User: The target is a BlaI/MecI/CopY family transcriptional regulator from Oscillospiraceae.

Target sequence: MPEQYFTFSKKEQELMELFWDAGTPLARGEILERAANRKTSWKPNSVHILVNSLMEKGALEVAGYYLSSRKLGRTFQPTLTLQDYRLMQVKHAVILAVEAGVSAKEIKAAVDEGLK

Starting minibinder: PETAEEVFEDLEEMQMDLIDGFAMLAAIRKDPKVSKEEKIEAVKVFRIMLKDFDEKLDVFEKLLQ

Predicted structure:
Amino acid sequence: MPEQYFTFSKKEQELMELFWDAGTPLARGEILERAANRKTSWKPNSVHILVNSLMEKGALEVAGYYLSSRKLGRTFQPTLTLQDYRLMQVKHAVILAVEAGVSAKEIKAAVDEGLK
Amino acid sequence: PETAEEVFEDLEEMQMDLIDGFAMLAAIRKDPKVSKEEKIEAVKVFRIMLKDFDEKLDVFEKLLQ
Repeated sequence: MPEQYFTFSKKEQELMELFWDAGTPLARGEILERAANRKTSWKPNSVHILVNSLMEKGALEVAGYYLSSRKLGRTFQPTLTLQDYRLMQVKHAVILAVEAGVSAKEIKAAVDEGLK
Repeated sequence: PETAEEVFEDLEEMQMDLIDGFAMLAAIRKDPKVSKEEKIEAVKVFRIMLKDFDEKLDVFEKLLQ
């Protein structure tokens, strides 16, 4: 498991979810098309900024390239799966609970309840 | 798009496409998996994108008058 914990803004989280839902690499134009259908909290012209931010954090990467008759560019993909991200959130929540004084016994009980 | 503001928003999107297209050119120029023919074709398409941007810029300029 990665030791790095990603801290995403609301807008960054929405973009990551867009990628995880897509399940394939996306070009900037495809991101815009999917965002138009999702009622995101960010403006279309923010895609460039969000992609760059997520790449700087290491959560997105260049997957490849596209070349059409009139446009070229990069495609992008997540560096981690949704499952990886959710497990990371669980680990981080445990760390925070320990820092707040929740006992290991209480934490294990909470995990057992969630798994039902 | 008919207003100067609408045209400028198009220019902003096209600018982002150009930035991304140039990043692709930068990456493929050194990539041995990309053929010479593919590299040349990418340059030609980038030139089309530049032409499209220039034409939209001309529209914007006319709307300022």

Model: All structures here are computed, and every statement about binding rests on a prediction of the interface, not on a measurement.

User: What happens if the binder takes Ile19 to His, Asp20 to Gln and Gly21 to Thr together?

Model: This variant is predicted to weaken binding sharply, and it cannot be placed reliably on the target. In the starting design, Asp20 on the binder's first helix forms a salt bridge with target Arg74 and a hydrogen bond to its backbone. Ile19 only grazes target His48, as Gly21 does target Leu72 and Gly73. Losing the charge or crowding position 21 could be responsible, but the swaps cannot be separated. The starting design remains the running best.

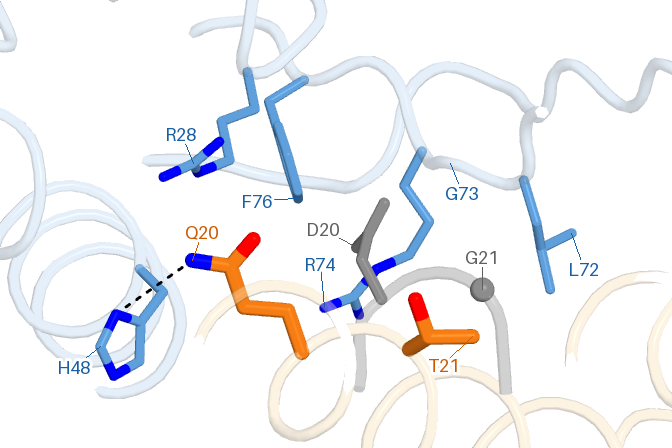
Binder Asp20 to Gln and Gly21 to Thr near target Leu72, Gly73 and Arg74, with old side chains gray, new ones orange and target residues blue. Here and below, any dashes link polar atoms that lie close in one sampled model; a bond that most other predictions lack is treated as absent in the text.

User: What about Ala23 to Glu?

Model: Predicted binding is essentially unchanged, so the swap is not kept. Binder Ala23 rests against target Arg74, and Glu does the same. An acid beside an arginine looks attractive, but no salt bridge appears in the model.

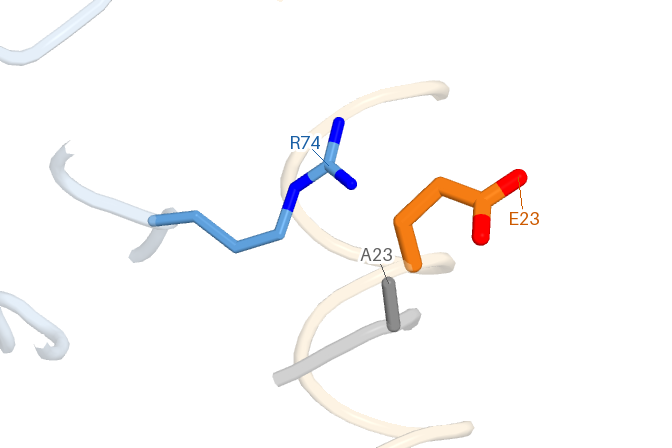
Binder Ala23 to Glu beside target Arg74.

User: And Glu38 to Tyr, on the binder's second helix?

Model: That swap is predicted to improve binding. Glu38 has no lasting contact with the target, whereas Tyr lies against Leu67 on a target strand. An aromatic ring can cover a leucine's nonpolar surface better than a charged side chain can, which probably explains the gain. This variant becomes the running best.

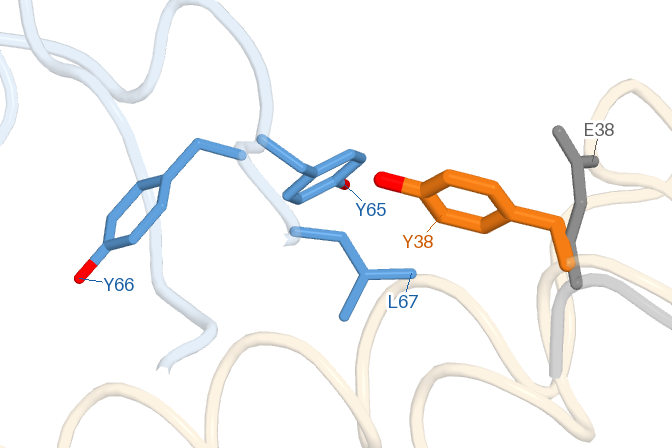
Binder Glu38 to Tyr near target Tyr65, Tyr66 and Leu67.

User: How does Gly21 to Asp fare?

Model: It is predicted to impair binding. Asp presses on target Leu72, which Gly only brushes, putting a charge against a nonpolar side chain. Elsewhere, binder Asp17 loses its salt bridge to target Lys71, and binder Ile48 and Met49 lose contact with target Arg70 and Lys71, respectively. The added bulk or charge may disturb how that target loop sits against the binder. Gly21 stays.

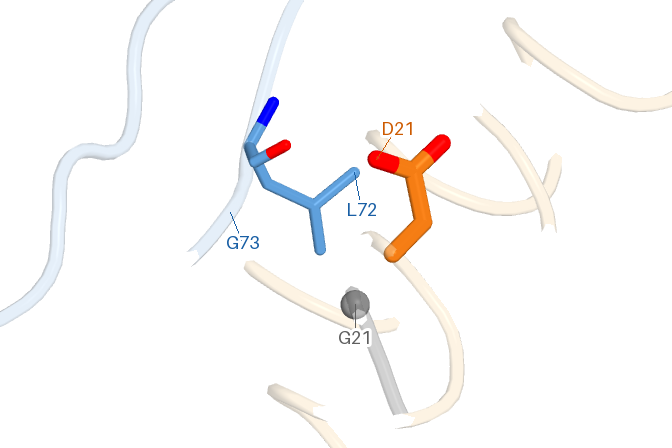
Binder Gly21 to Asp next to target Leu72 and Gly73.

User: Suppose the binder takes Leu25 to Tyr, Tyr38 to Ala and Ala42 to Val.

Model: Together they are predicted to weaken binding, and none is kept. Leu25 sits against target Leu72, but Tyr there finds no stable contact. Ala38 gives up the ring's contact with target Leu67, while Val42 touches Leu67 just as Ala does. The lost nonpolar packing is the likely cause, though each swap's share is unknown.

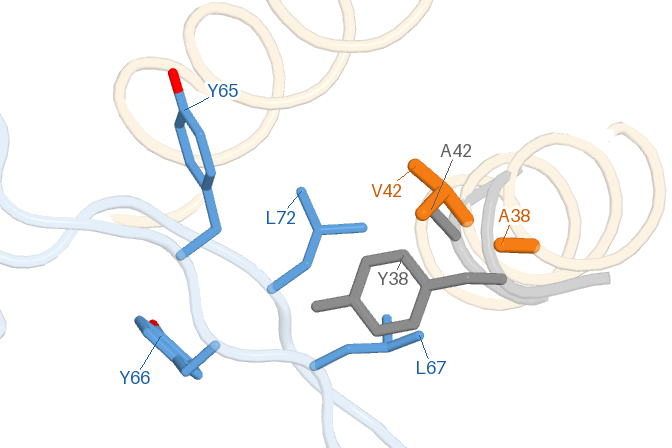
Binder Ala42 to Val and Tyr38 to Ala near target Tyr65, Leu67 and Leu72.

User: What do Ile28 to Glu and Val45 to Ser do?

Model: The pair is predicted to impair binding. Binder Ile28 lies against target Tyr65, which Glu hardly reaches. Binder Val45 nestles against target Leu67 and the loop from Ser69 to Lys71. Ser trades that for hydrogen bonds to the backbone of target Ser68 and Lys71, and binder Glu41 also loses contact with target Leu67. The new bonds apparently do not repay the lost packing, so the running best stands.

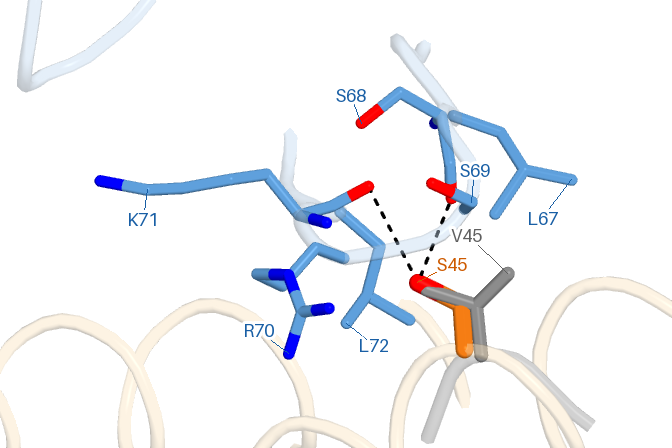
Binder Val45 to Ser beside target Leu67 through Leu72.

User: How about Met16 to Gly with Ala27 to Asp?

Model: This combination is predicted to strengthen binding and becomes the running best. Binder Asp27 keeps Ala's contact with target Tyr65 and adds a hydrogen bond to it, a natural pairing for a carboxylate and a tyrosine. Gly16 gives up Met's packing against target Arg28 and His48, only skimming Arg28, while binder Glu13 gains a backbone hydrogen bond with that arginine. Removing Met may let the helix settle closer, but either swap could supply the gain.

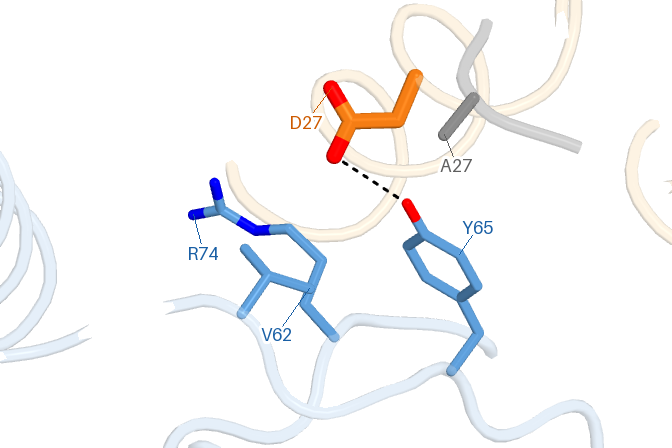
Binder Ala27 to Asp near target Val62, Tyr65 and Arg74.

User: What if Tyr38 goes back to Glu?

Model: The reversal is predicted to weaken binding. Glu again makes no lasting target contact, and binder Ala42 also loses touch with target Leu67. This supports the inference that the ring helps hold this part of the second helix against the strand. Tyr38 stays.

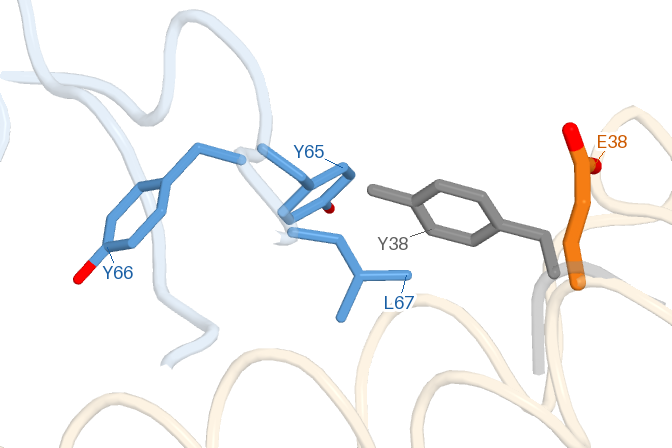
Binder Tyr38 to Glu near target Tyr65, Tyr66 and Leu67.

User: Does Ile28 to Leu make a difference?

Model: Binding is predicted to stay about the same. Both binder side chains lie against target Tyr65, and they match in size and nonpolar character, so the branching seems to matter little. The running best keeps Ile.

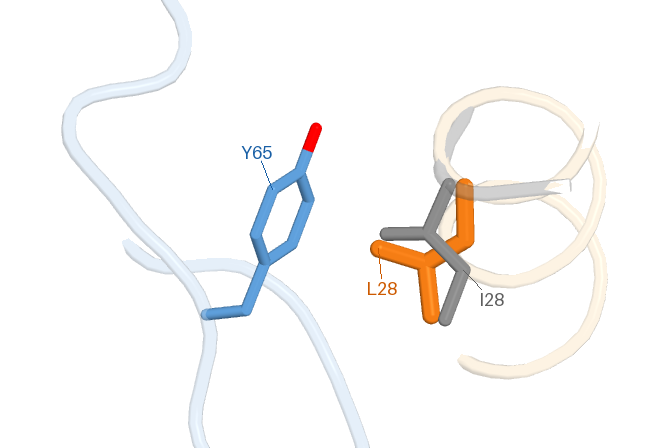
Binder Ile28 to Leu beside target Tyr65.

User: What comes of Glu12 to Gln with Asp20 to Leu?

Model: They are predicted to impair binding severely and are not kept. Binder position 12 only grazes target Asn45 either way. Leu20, however, gives up Asp's salt bridge and backbone hydrogen bond with target Arg74 and lies against target Arg28 and His48 instead. Binder Met24 now touches Arg74, and binder Asp27 forms a salt bridge with it while losing its hydrogen bond to target Tyr65. Losing Asp20 is the likelier cause of this rearrangement, although that swap is not isolated.

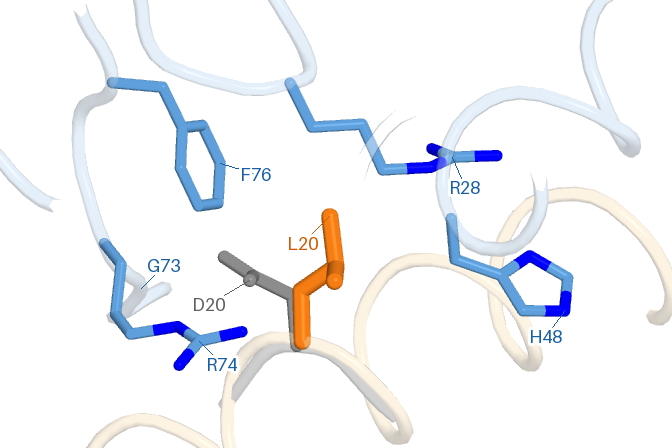
Binder Asp20 to Leu among target Arg28, His48 and Arg74.

User: And Ile19 to Leu, Gly21 to Ala and Phe46 to Tyr together?

Model: These swaps are predicted to improve binding, giving a new running best. Binder Leu19 keeps Ile's contact with target His48, and Tyr46 keeps Phe's with target Leu72. Ala21 now sits against Leu72, which Gly only brushes. Its methyl group may fill a small gap, and alanine favors a helix more than glycine does, but no swap can be credited alone.

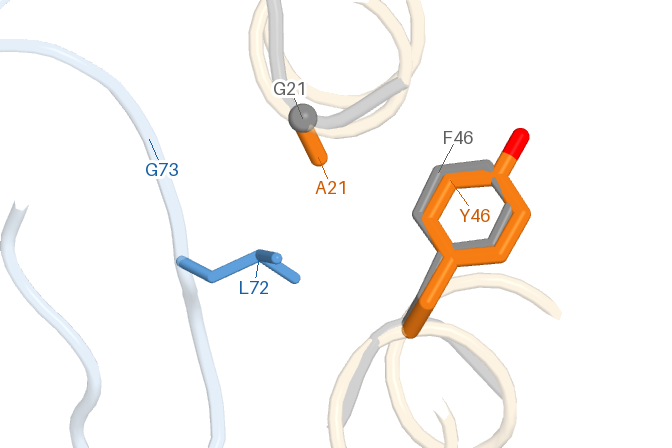
Binder Gly21 to Ala and Phe46 to Tyr near target Leu72 and Gly73.

User: What about Gln15 to His with Ile28 to Leu?

Model: Predicted binding holds roughly level, and neither is carried forward. Binder position 15 has no consistent target contact as Gln or His, and Leu28 again stands in for Ile against target Tyr65.

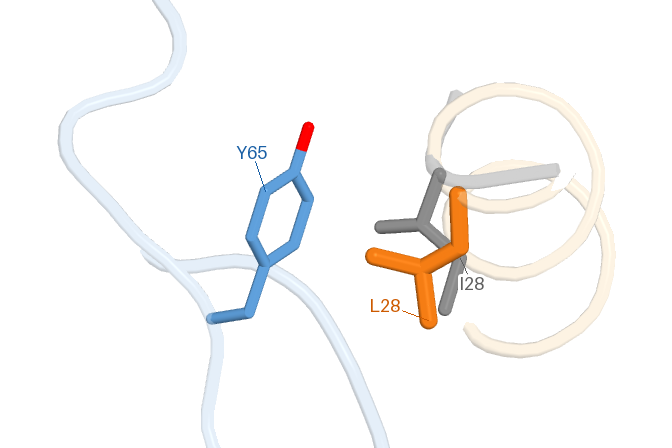
Binder Ile28 to Leu next to target Tyr65.

User: How does the binder do with Gly16 to Ser, Met24 to Glu and Ala42 to Glu?

Model: This variant is predicted to weaken binding greatly, with no trustworthy bound arrangement. In the running best, binder Gly16 skims target Arg28, Met24 lies against target Tyr65, Leu72 and Gly73, and Ala42 touches target Leu67. Both glutamates would bring charge to largely nonpolar surfaces, a plausible cause, though Ser16 may contribute. All are dropped.

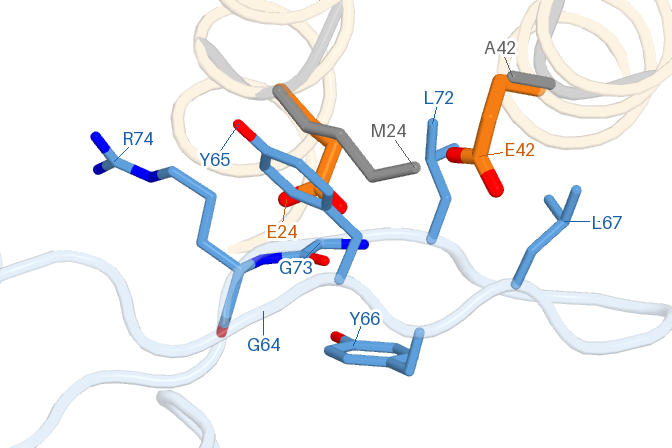
Binder Met24 to Glu and Ala42 to Glu, laid onto the earlier design's pose, near target Tyr65, Leu67 and Leu72.

User: What is the effect of Glu12 to Ile with Glu41 to Arg?

Model: There is no appreciable change in predicted binding, so the running best stands. Binder Ile12 makes fuller contact with target Asn45 than Glu does, without evident benefit. Arg41 leans on target Leu67 as Glu does, suggesting that the side chain's carbon stem matters more there than its charge.

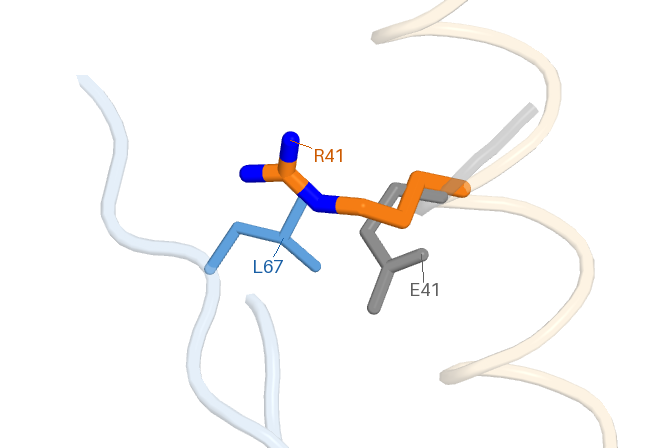
Binder Glu41 to Arg beside target Leu67.

User: And Met24 to Leu by itself?

Model: That is predicted to impair binding. Leu keeps Met's contacts with target Tyr65, Leu72 and Gly73 and also reaches target Arg74, but binder Ala42 loses contact with target Leu67. Flexible, unbranched Met may fit this site in a way that branched Leu cannot, though the contacts only partly explain the result. Met24 stays.

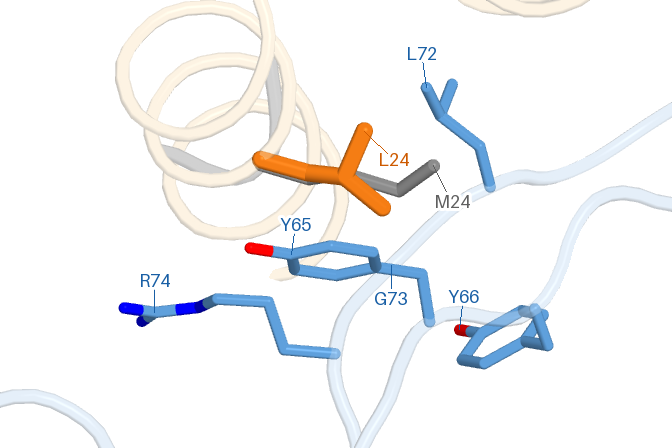
Binder Met24 to Leu among target Tyr65, Leu72, Gly73 and Arg74.

User: What does Ala21 to Leu do?

Model: It is predicted to weaken binding drastically, and the model finds no dependable placement for the binder. Ala21 already touches target Leu72. Leu is nonpolar too, so size is the probable problem: there seems to be room for little more than a methyl group. Ala21 stays.

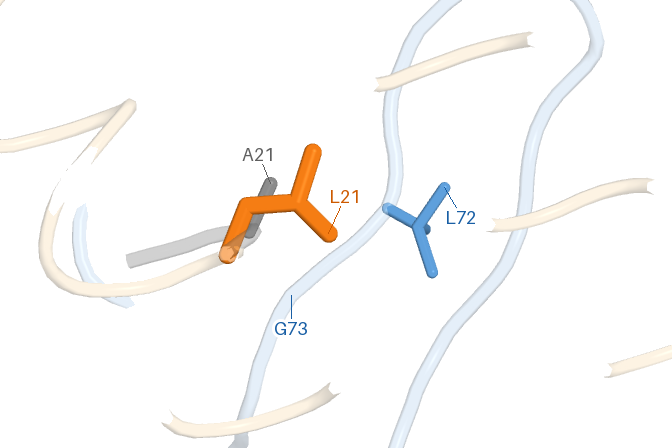
Binder Ala21 to Leu next to target Leu72 and Gly73.

User: How about Ala21 to Tyr with Ala42 to Val?

Model: This pair is predicted to impair binding heavily, again leaving the binder's position uncertain, and is not kept. The binder's Ala21 and Ala42 touch target Leu72 and Leu67, respectively. Val42 is compatible with a bound model in an earlier variant, whereas Leu21 alone is not, so suspicion falls mainly on the bulky ring at position 21.

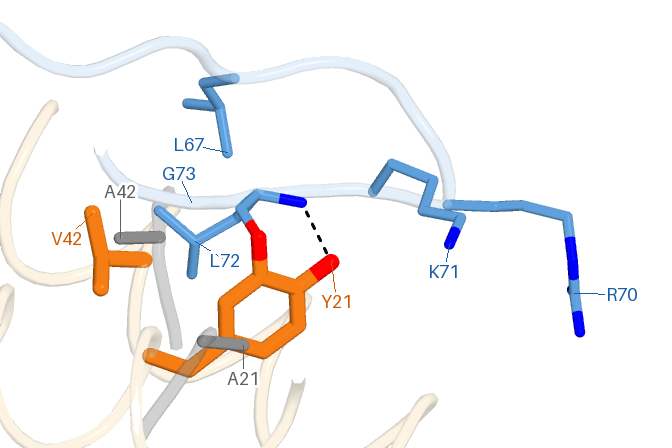
Binder Ala21 to Tyr and Ala42 to Val near target Leu67, Leu72 and Gly73.

User: What happens with Tyr38 to Trp?

Model: Predicted binding is much the same. Binder Trp38 keeps the contact with target Leu67 and extends to target Tyr65, with no clear gain. Either ring seems to cover the leucine adequately, and the running best keeps Tyr.

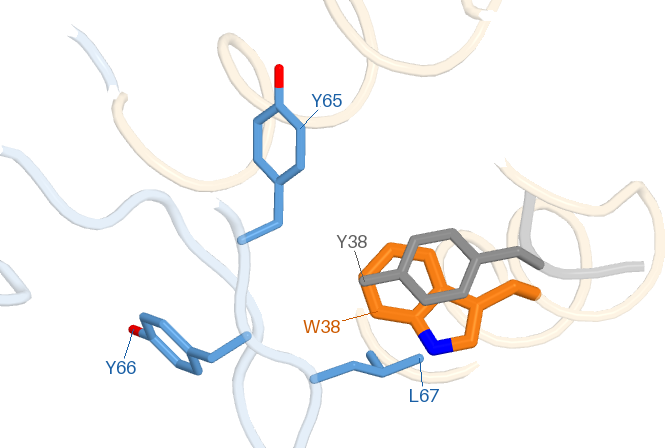
Binder Tyr38 to Trp near target Tyr65, Tyr66 and Leu67.

User: Which design is best overall?

Model: It is the one carrying Met16 to Gly, Ile19 to Leu, Gly21 to Ala, Ala27 to Asp, Glu38 to Tyr and Phe46 to Tyr. It is predicted to bind far more strongly than the starting design, and its interface is modelled with confidence.

Final sequence: PETAEEVFEDLEEMQGDLLDAFAMLADIRKDPKVSKEYKIEAVKVYRIMLKDFDEKLDVFEKLLQ

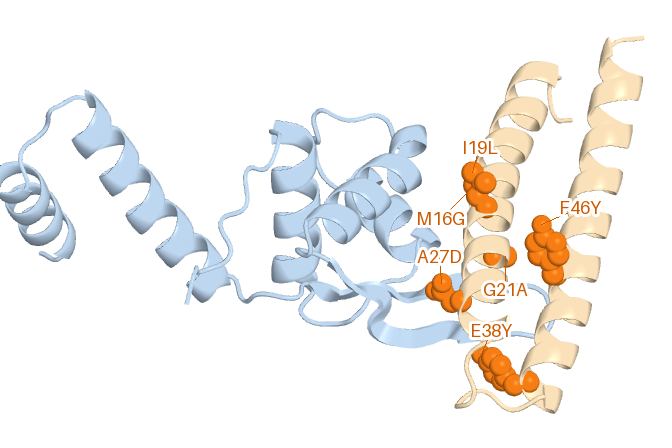
The whole final complex, with the target pale blue, the binder pale orange and side chains that differ from the start as orange spheres.

User: What does this target want from a binder?

Model: The predictions favor nonpolar cover for the target's Tyr65, Leu67 and Leu72. On the binder, that means Met at 24, Leu at 25, Ile or Leu at 28, Tyr or Trp at 38, and Val at 45, supported by Ala42, Tyr46 and Met49. Position 21 does best small, with Ala in the best design and Gly tolerated.

Around this patch, the predictions favor acids facing the target's basic residues, notably binder Asp20 against target Arg74. Binder Asp17 pairs with target Arg28 and Lys71, and binder Asp52 with target Arg70, although no variant tests either. Binder Asp27, hydrogen bonded to target Tyr65, is favored together with Gly16. Binder positions 12, 15, 23 and 41 appear tolerant of the swaps tried.

The predictions argue against bulk or charge at binder position 21, replacing Met24 even with Leu, and giving up the ring at 38. Less directly, because those swaps come in combination, they also disfavor removing Asp20 or putting polar side chains at 24, 28, 42 or 45.